# Editing a minibinder against an Actinomyces HTH protein

The target is an HTH cro/C1-type domain-containing protein from Actinomyces.

Target sequence: MSEGDGAVRSGEFKTWRERLGLTISTMAALLGVSETTVKAWDKGRHRIPVGAAEEVELLRAYTRRCVDAVVDAATQAETPMVLVWHLTEEMPPGPARTLGATWWRAVAAAAQERVSGIAIGYAAELDEVTGSRDRTLSEAIGPSVLPPPK

Starting binder: MLFFHFLKNKEVFMEQFPGYDPNDPEARKMLEEFRAALMDVSESKNPTEEQLKKAEELWREIKESGRIPLTEEQIAFFDWLLDFMRKIIERRQ

Folding the sequences together gives this model.
């Protein structure tokens, strides 16, 4: 049964927020609380409410599904590359943009740990990763993995 | 999802527009022409400004016609995609 320990201790909250690559600002927005509140949870000044702990579990589960999806897509290509962005506003619209560029880079890293052949790079690095500037756009970007739309 | 996968298979492409009425021949034509214009750009080594403008104009027509129901998310995605393609093409030159 899920007991009070199903609630998240501050150390676990901060550990998983950082592991997921979620900024304080993004976590606050996702949970519908102030950044000050998230900072207080990070530091152990306040207990993490059960509702917030449940949302963290949903974010972890969603992240695992995204990593699985990236791994599955990557196995369909000879030279897979997860396309990442420096800035959140550069990302395709969708749930991944809401979670942010740092989150998506964390997903890419987790996928790479599972499949060492996955490359990770920015759009500008495509020719370096794939080796030729004389390719169609489809050939250059085609093996790239985008964030799942859902 | 591998990039451009949705583009190469016409049935997968049409799935990006679930509110689309397949019995409306003008809506179908608009989507088929948009897909073809995107294919022309993506399958060229050196896409021309004219090819890119064609895809952008067809997308604007789809958005403005009212024949194909679009969510805000669909509009944002294809706006992003066209901008992304343009930026990559510009970097290669």
């Amino acid at each position: 049964m899920s007991e009070g320990d199903g609630a998240v201790r501050s150390g676990e909250f901060k550990t998983w927020r950082e592991r997921l690559g979620l900024t304080i600002s993004t976590m606050a927005a996702l949970l519908g609380v102030s950044e000050t509140t998230v900072k207080a949870w990070d530091k152990g000044r306040h207990r993490i409410p059960v509702g917030a702990a449940e949302e963290v579990e949903l974010l972890r589960a969603y992240t695992r599904r995204c990593v699985d999806a990236v791994v599955d897509a990557a196995t369909q290509a000879e030279t897979p590359m997860v396309l990442v962005w420096h800035l959140t506003e550069e990302m395709p619209p969708g749930p991944a943009r809401t979670l942010g560029a740092t989150w998506w880079r964390a997903v890419a890293a987790a996928a790479q740990e599972r499949v060492s052949g996955i490359a990770i790079g920015y759009a500008a690095e495509l020719d370096e990763v794939t080796g030729s500037r004389d390719r169609t756009l489809s050939e250059a970007i085609g093996p790239s993995v985008l964030p799942p739309p859902k | 999802m591998l990039f451009f996968h949705f583009l190469k298979n016409k049935e997968v492409f049409m799935e990006q527009f679930p509110g689309y009425d397949p019995n409306d021949p003008e809506a179908r034509k608009m989507l088929e022409e948009f897909r073809a214009a995107l294919m022309d750009v993506s399958e060229s080594k050196n896409p021309t400004e004219e090819q890119l403008k064609k895809a952008e104009e067809l997308w604007r027509e789809i958005k403005e016609s009212g024949r194909i129901p679009l969510t805000e998310e669909q509009i944002a995605f294809f706006d992003w995609l066209l901008d992304f393609m343009r930026k990559i093409i510009e970097r290669r030159q």

All structures and outcomes here come from computational prediction, not from measurement.

## 1. F3S+S44H

F3S+S44H is predicted to weaken binding greatly relative to the reference, meaning the best design so far, here the starting binder. Both positions lie in binder loops: Phe3 grazes target Ile141 and Gly142, and Ser44 grazes target Thr136. The variant cannot be placed reliably on the target. Such light contacts do not explain so large a loss, and this pair alone cannot tell us which edit is responsible.

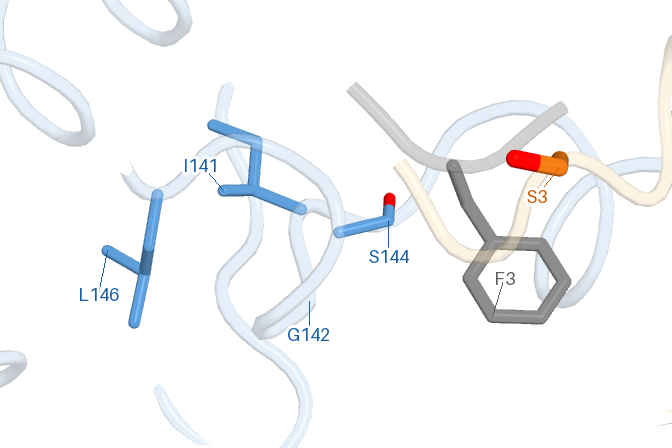
F3S beside target Ile141 and Gly142, with the old side chain in gray, the new one in orange and target residues in blue. The close-ups each come from a single predicted structure, whose polar contacts are dashed; a bond that most other predictions lack is treated as absent in the text.

## 2. W80M

With W80M, computed binding goes down sharply. Trp80, on binder helix 4, rests against target Trp85, Met91, Pro92 and Pro93 and forms a hydrogen bond to the backbone of target Glu90. With methionine, the binder's placement becomes uncertain. This target loop probably needs what an indole offers and methionine lacks: a broad, flat face for the prolines and an NH to donate a hydrogen bond.

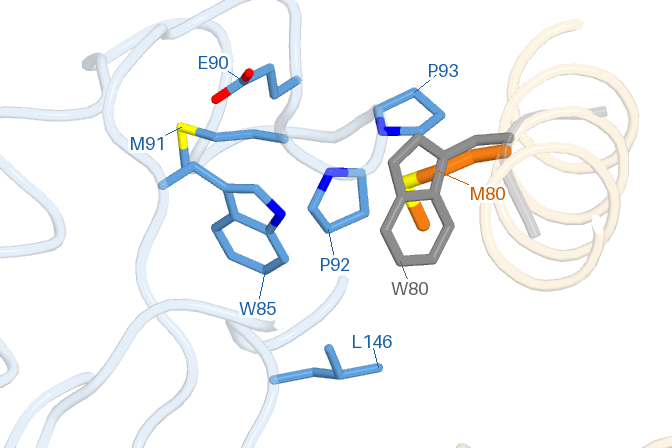
W80M laid onto the reference pose, among target Trp85, Glu90, Met91, Pro92 and Pro93.

## 3. F84Y+R91I

F84Y+R91I scores far below the reference. On binder helix 4, Phe84 contacts target Leu83 and Ala123; tyrosine keeps these and adds target Trp85. Further along that helix, Ile91 lies against target Ala124, as Arg91 does. Binder Met1 and Leu2 even gain contacts with target Val145 and Glu139, respectively. The contacts therefore do not explain the drop, although a hydroxyl in a nonpolar patch or the lost positive charge could contribute.

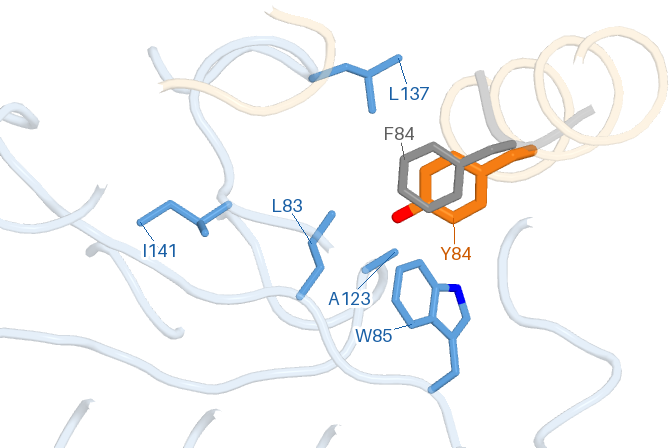
F84Y near target Leu83, Trp85 and Ala123.

## 4. L2E+F84Y

The calculation disfavors L2E+F84Y. In the binder's N-terminal loop, Leu2 skims target Ala73 and Gly142 through Ser144, while Glu2 skims target Ala73, Ser138 and Ala140. Binder Tyr84 keeps target Leu83 but loses Ala123, and binder Phe77 picks up target Pro93. Tyr84 now appears in two disfavored variants, which casts suspicion on it, but neither isolates it.

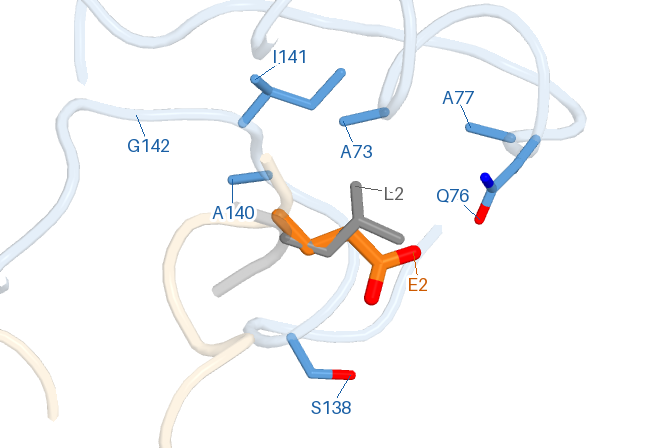
L2E near target Ala73, Ser138, Ala140 and Gly142.

## 5. W80M+I88V

W80M+I88V is predicted to diminish binding severely. Besides removing the indole at binder position 80, it shortens Ile88, which reaches from helix 4 to target Ala123 and Leu137. No dependable complex emerges. Since W80M alone does the same, we learn little about valine at 88.

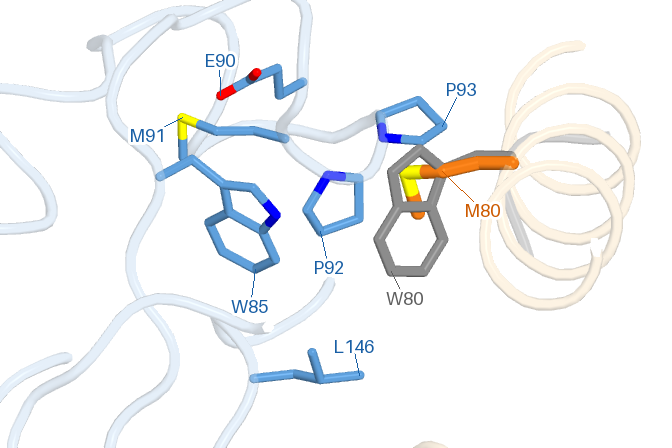
W80M from this variant, overlaid on the reference pose beside target Trp85 and Glu90 through Pro93.

## 6. R92V

Computed binding goes down with R92V. Arg92, at the end of binder helix 4, forms a salt bridge with target Asp127 and a hydrogen bond to the backbone of target Arg135. Short, uncharged valine makes no lasting contact. A new backbone hydrogen bond from binder Phe3 to target Ser144 apparently does not make up for the lost polar interactions.

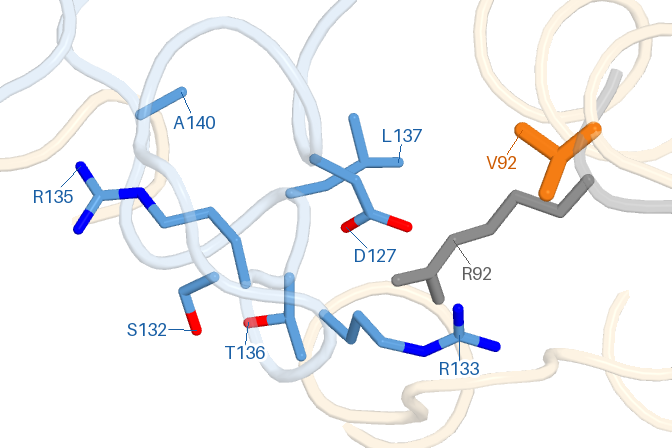
R92V near target Asp127, Arg133 and Arg135.

## 7. S44G

S44G scores below the reference. The binder loop loses its light touch on target Thr136, and the binder shifts on the target. Glycine allows more backbone freedom, so it may loosen the stretch next to binder Ser42, whose backbone hydrogen-bonds with target Leu137 and Ser138.

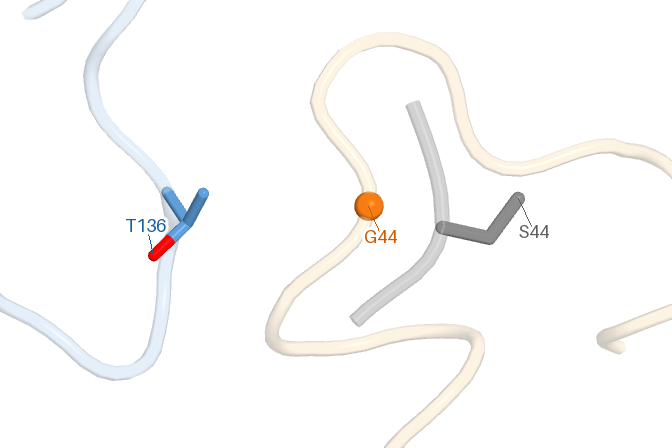
S44G beside target Thr136.

## 8. K45E+A76G

K45E+A76G is strongly disfavored by the calculation. Binder Lys45, in a loop, lies against target Asp134, and binder Ala76, on helix 4, meets target Pro93. The variant has no well-defined position on the target. Either edit could be costly: glutamate brings negative charge toward an aspartate, while glycine removes a contacting methyl group and tends to destabilize helices.

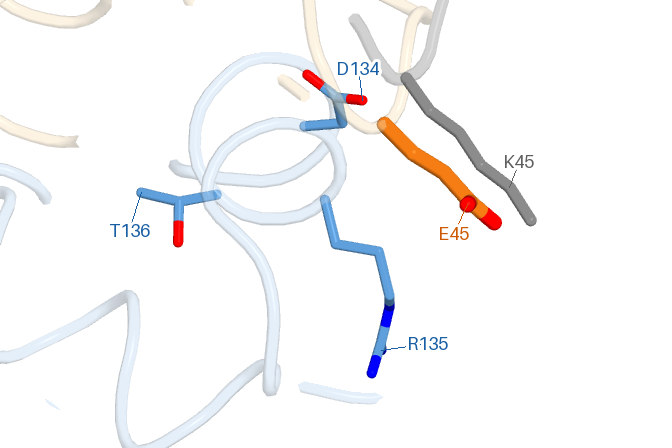
K45E near target Asp134, Arg135 and Thr136.

## 9. M1R+F4H

Predicted binding falls steeply with M1R+F4H. In the binder's N-terminal loop, Met1 brushes target Ala73, Ser144 and Val145, and Phe4 sits against target Leu137 and Ser138. After the edits, the modelled complex is too uncertain to read. Both replace nonpolar side chains with more polar ones, which may suit this surface poorly, but their effects cannot be separated.

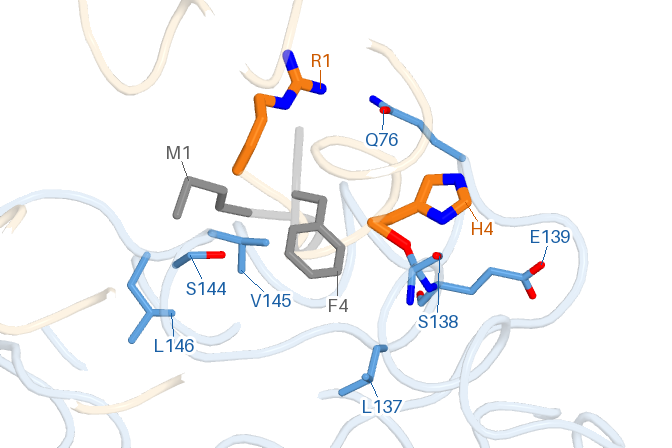
M1R+F4H near target Leu137, Ser138, Ser144 and Val145.

## 10. S44H+P69D

S44H+P69D is predicted to strengthen binding, and both edits pass into the new reference. Where binder Ser44 only grazes target Thr136, His44 makes a backbone-to-backbone hydrogen bond with target Leu137. Binder loop position 69 has no persistent target contact as either proline or aspartate.

Packing around target Leu137 reorganizes: binder Pro47 and Arg92 gain contact with it as Phe4 and Ile88 let go. Binder Leu2 also reaches target Ala77. A better-seated loop around position 44 is a plausible cause, but Asp69 could act indirectly, so neither edit earns sole credit. The result also suggests that F3S was the liability in variant 1.

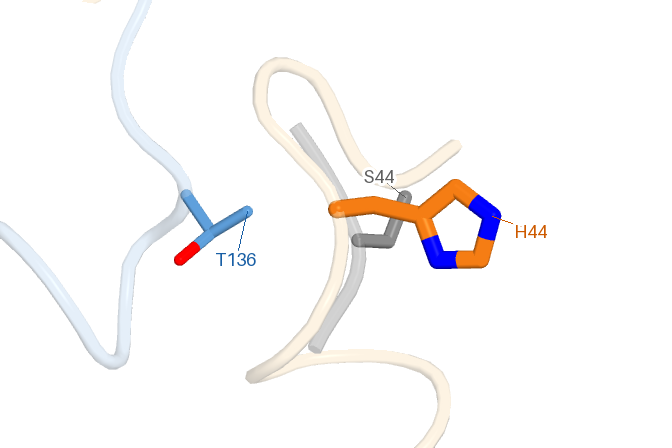
S44H beside target Thr136.

## 11. F84E

F84E scores far below the new reference. Binder Phe84 covers the nonpolar side chains of target Leu83 and Ala123, and with glutamate the binder finds no convincing placement. The likely problem is that a carboxylate would have to shed water at this patch with nothing to pair with, while also giving up the ring's packing.

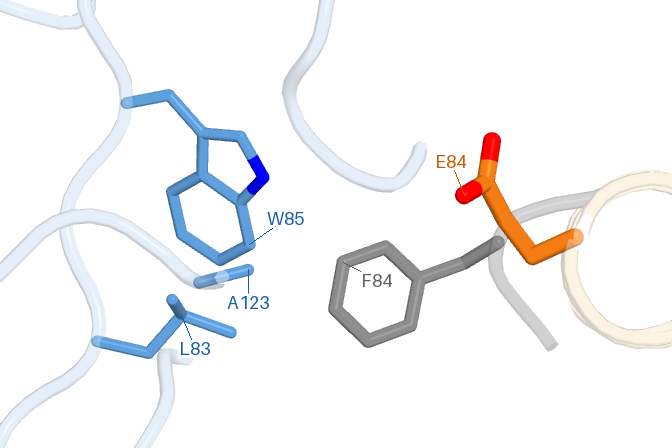
F84E near target Leu83, Trp85 and Ala123.

## 12. R92V

On the current reference, R92V sends computed binding far down. Binder Arg92 now lies along target Arg133 and Leu137, in addition to pairing with Asp127 and the Arg135 backbone. Valine keeps none of this, and the binder moves. Binder Ile88 regains target Leu137, but His44 loses its hydrogen bond to that residue and Leu2 leaves target Ala77. The penalty is larger than in variant 6, perhaps because the arginine now supports more of the interface.

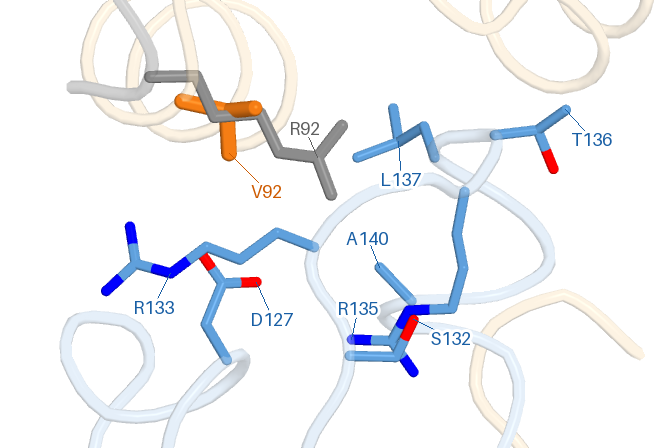
R92V near target Asp127, Arg133, Arg135 and Leu137.

## 13. W80V+R92V

The calculation heavily disfavors W80V+R92V. Binder helix 4 loses both the indole facing target Trp85 and Glu90 through Pro93, and the arginine paired with target Asp127. No trustworthy arrangement remains. R92V is already very costly alone, so the share due to W80V is unknown.

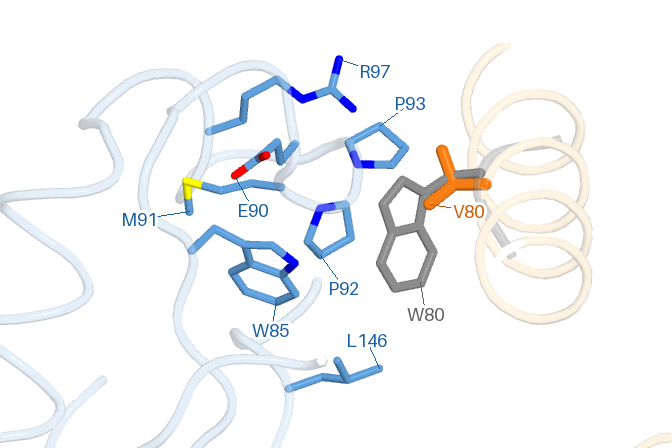
W80V superimposed on the reference pose, among target Trp85, Glu90, Met91, Pro92 and Pro93.

## 14. R92E

R92E is predicted to diminish binding. Binder Glu92 forms a salt bridge with target Arg135 in place of arginine's interactions, including the bridge to target Asp127. Binder Phe3 and Phe4 gain target Gly142 and Leu137, respectively, but binder Leu2 leaves target Gln76 and Ala77, and the His44 backbone bond is lost. The loss is milder than with valine on the same reference, possibly because glutamate still finds a charged partner.

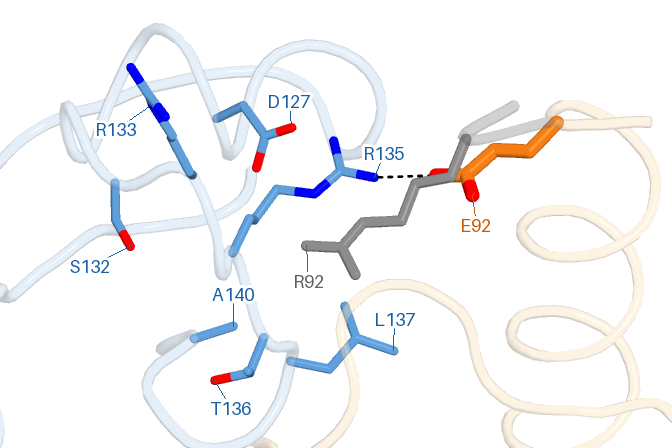
R92E near target Asp127, Arg133 and Arg135.

## 15. I88W

I88W is predicted to boost binding greatly, and it joins S44H+P69D in the reference. On binder helix 4, Ile88 contacts target Ile141, whereas Trp88 lies against target Leu126 and Leu137. The larger ring probably fills this hydrophobic space more completely.

The binder also repositions. Its Met1 gains a backbone-to-backbone hydrogen bond with target Ser144, and its Leu2 moves from target Gln76, Ala77 and Pro143 to Ala69 and Val70. Some of the benefit may thus arise away from the edit itself.

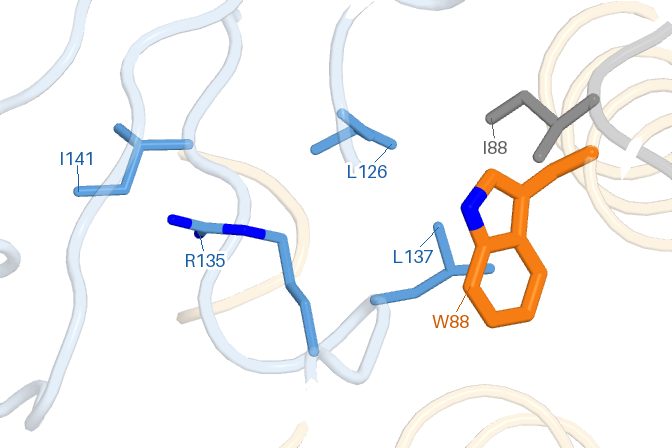
I88W near target Leu126, Leu137 and Ile141.

## 16. R91I

With R91I, computed binding drops a long way. Either side chain at this helix 4 position touches target Ala124, so the local contact offers no explanation. Elsewhere, binder Met1 loses its backbone bonds with target Ser144 and Leu146, and binder Leu2 leaves target Ala69. Binder Phe4, Trp80 and Phe84 gain interactions with target Ser138, Met91 and Leu137, respectively, without rescuing the variant. Arginine's charge or greater helix propensity may matter, which would also fit variant 3.

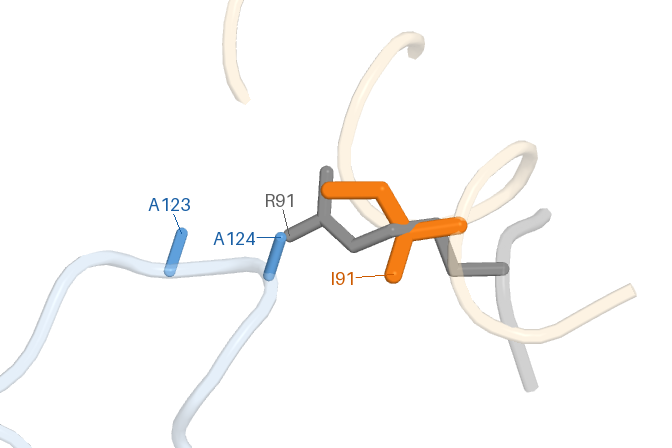
R91I beside target Ala123 and Ala124.

## 17. F6L+E73Q

F6L+E73Q scores far below the reference. In the binder's N-terminal loop, Phe6 rests on target Ser144, while Leu6 has no stable partner. On binder helix 4, Glu73 contacts target Pro93, Gly94 and Val145 and hydrogen-bonds to the Gly94 backbone; Gln73 merely brushes target Pro149.

Binder Met1 trades its backbone bond with target Leu146 for packing, Leu2 loses target Val70 and Ile141, and Phe4 gains target Ser138 and Ile141. Both edited sites give up contacts, so either could drive the loss.

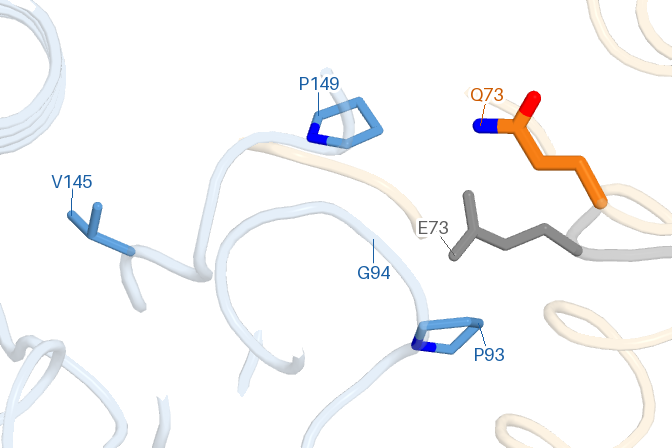
E73Q near target Pro93, Gly94, Val145 and Pro149.

## The final design

The best design carries S44H+P69D+I88W. It scores far above the starting binder, and its interface is predicted with confidence.

Final binder: MLFFHFLKNKEVFMEQFPGYDPNDPEARKMLEEFRAALMDVSEHKNPTEEQLKKAEELWREIKESGRIDLTEEQIAFFDWLLDFMRKWIERRQ

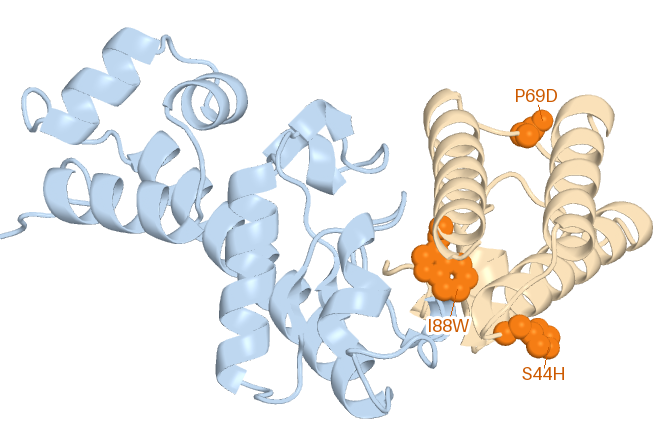
The final complex, with the target in pale blue, the binder in pale orange and the side chains changed by S44H+P69D+I88W as orange spheres.

## What this target wants from a binder

The predictions favor large aromatic side chains along one face of binder helix 4. Trp80 meets target Trp85 and the Glu90 to Pro93 loop, Phe84 covers target Leu83 and Ala123, and Trp88 reaches target Leu126 and Leu137. Single edits support each choice, and argue against methionine at 80 or negative charge at 84.

At the end of that helix, the predictions favor arginine at both 91 and 92. Binder Arg92 pairs with target Asp127, and valine or glutamate there lowers computed binding. Isoleucine at 91 is disfavored even though it keeps the local contact.

Binder loops and backbone supply much of the remaining modelled interface. The N-terminal residues hydrogen-bond along target Ala140 to Leu146, Ser42 pairs with the backbone of target Leu137 and Ser138, and Lys45 forms a salt bridge with target Asp134. His44 together with Asp69 is favored in the binder, while glycine at 44 is not.

With less certainty, because the evidence comes from paired edits, the predictions also favor keeping the binder's N-terminal Met1, Leu2, Phe3, Phe4 and Phe6, avoiding an acid at 45, and retaining Glu73 and Ala76 against target Pro93.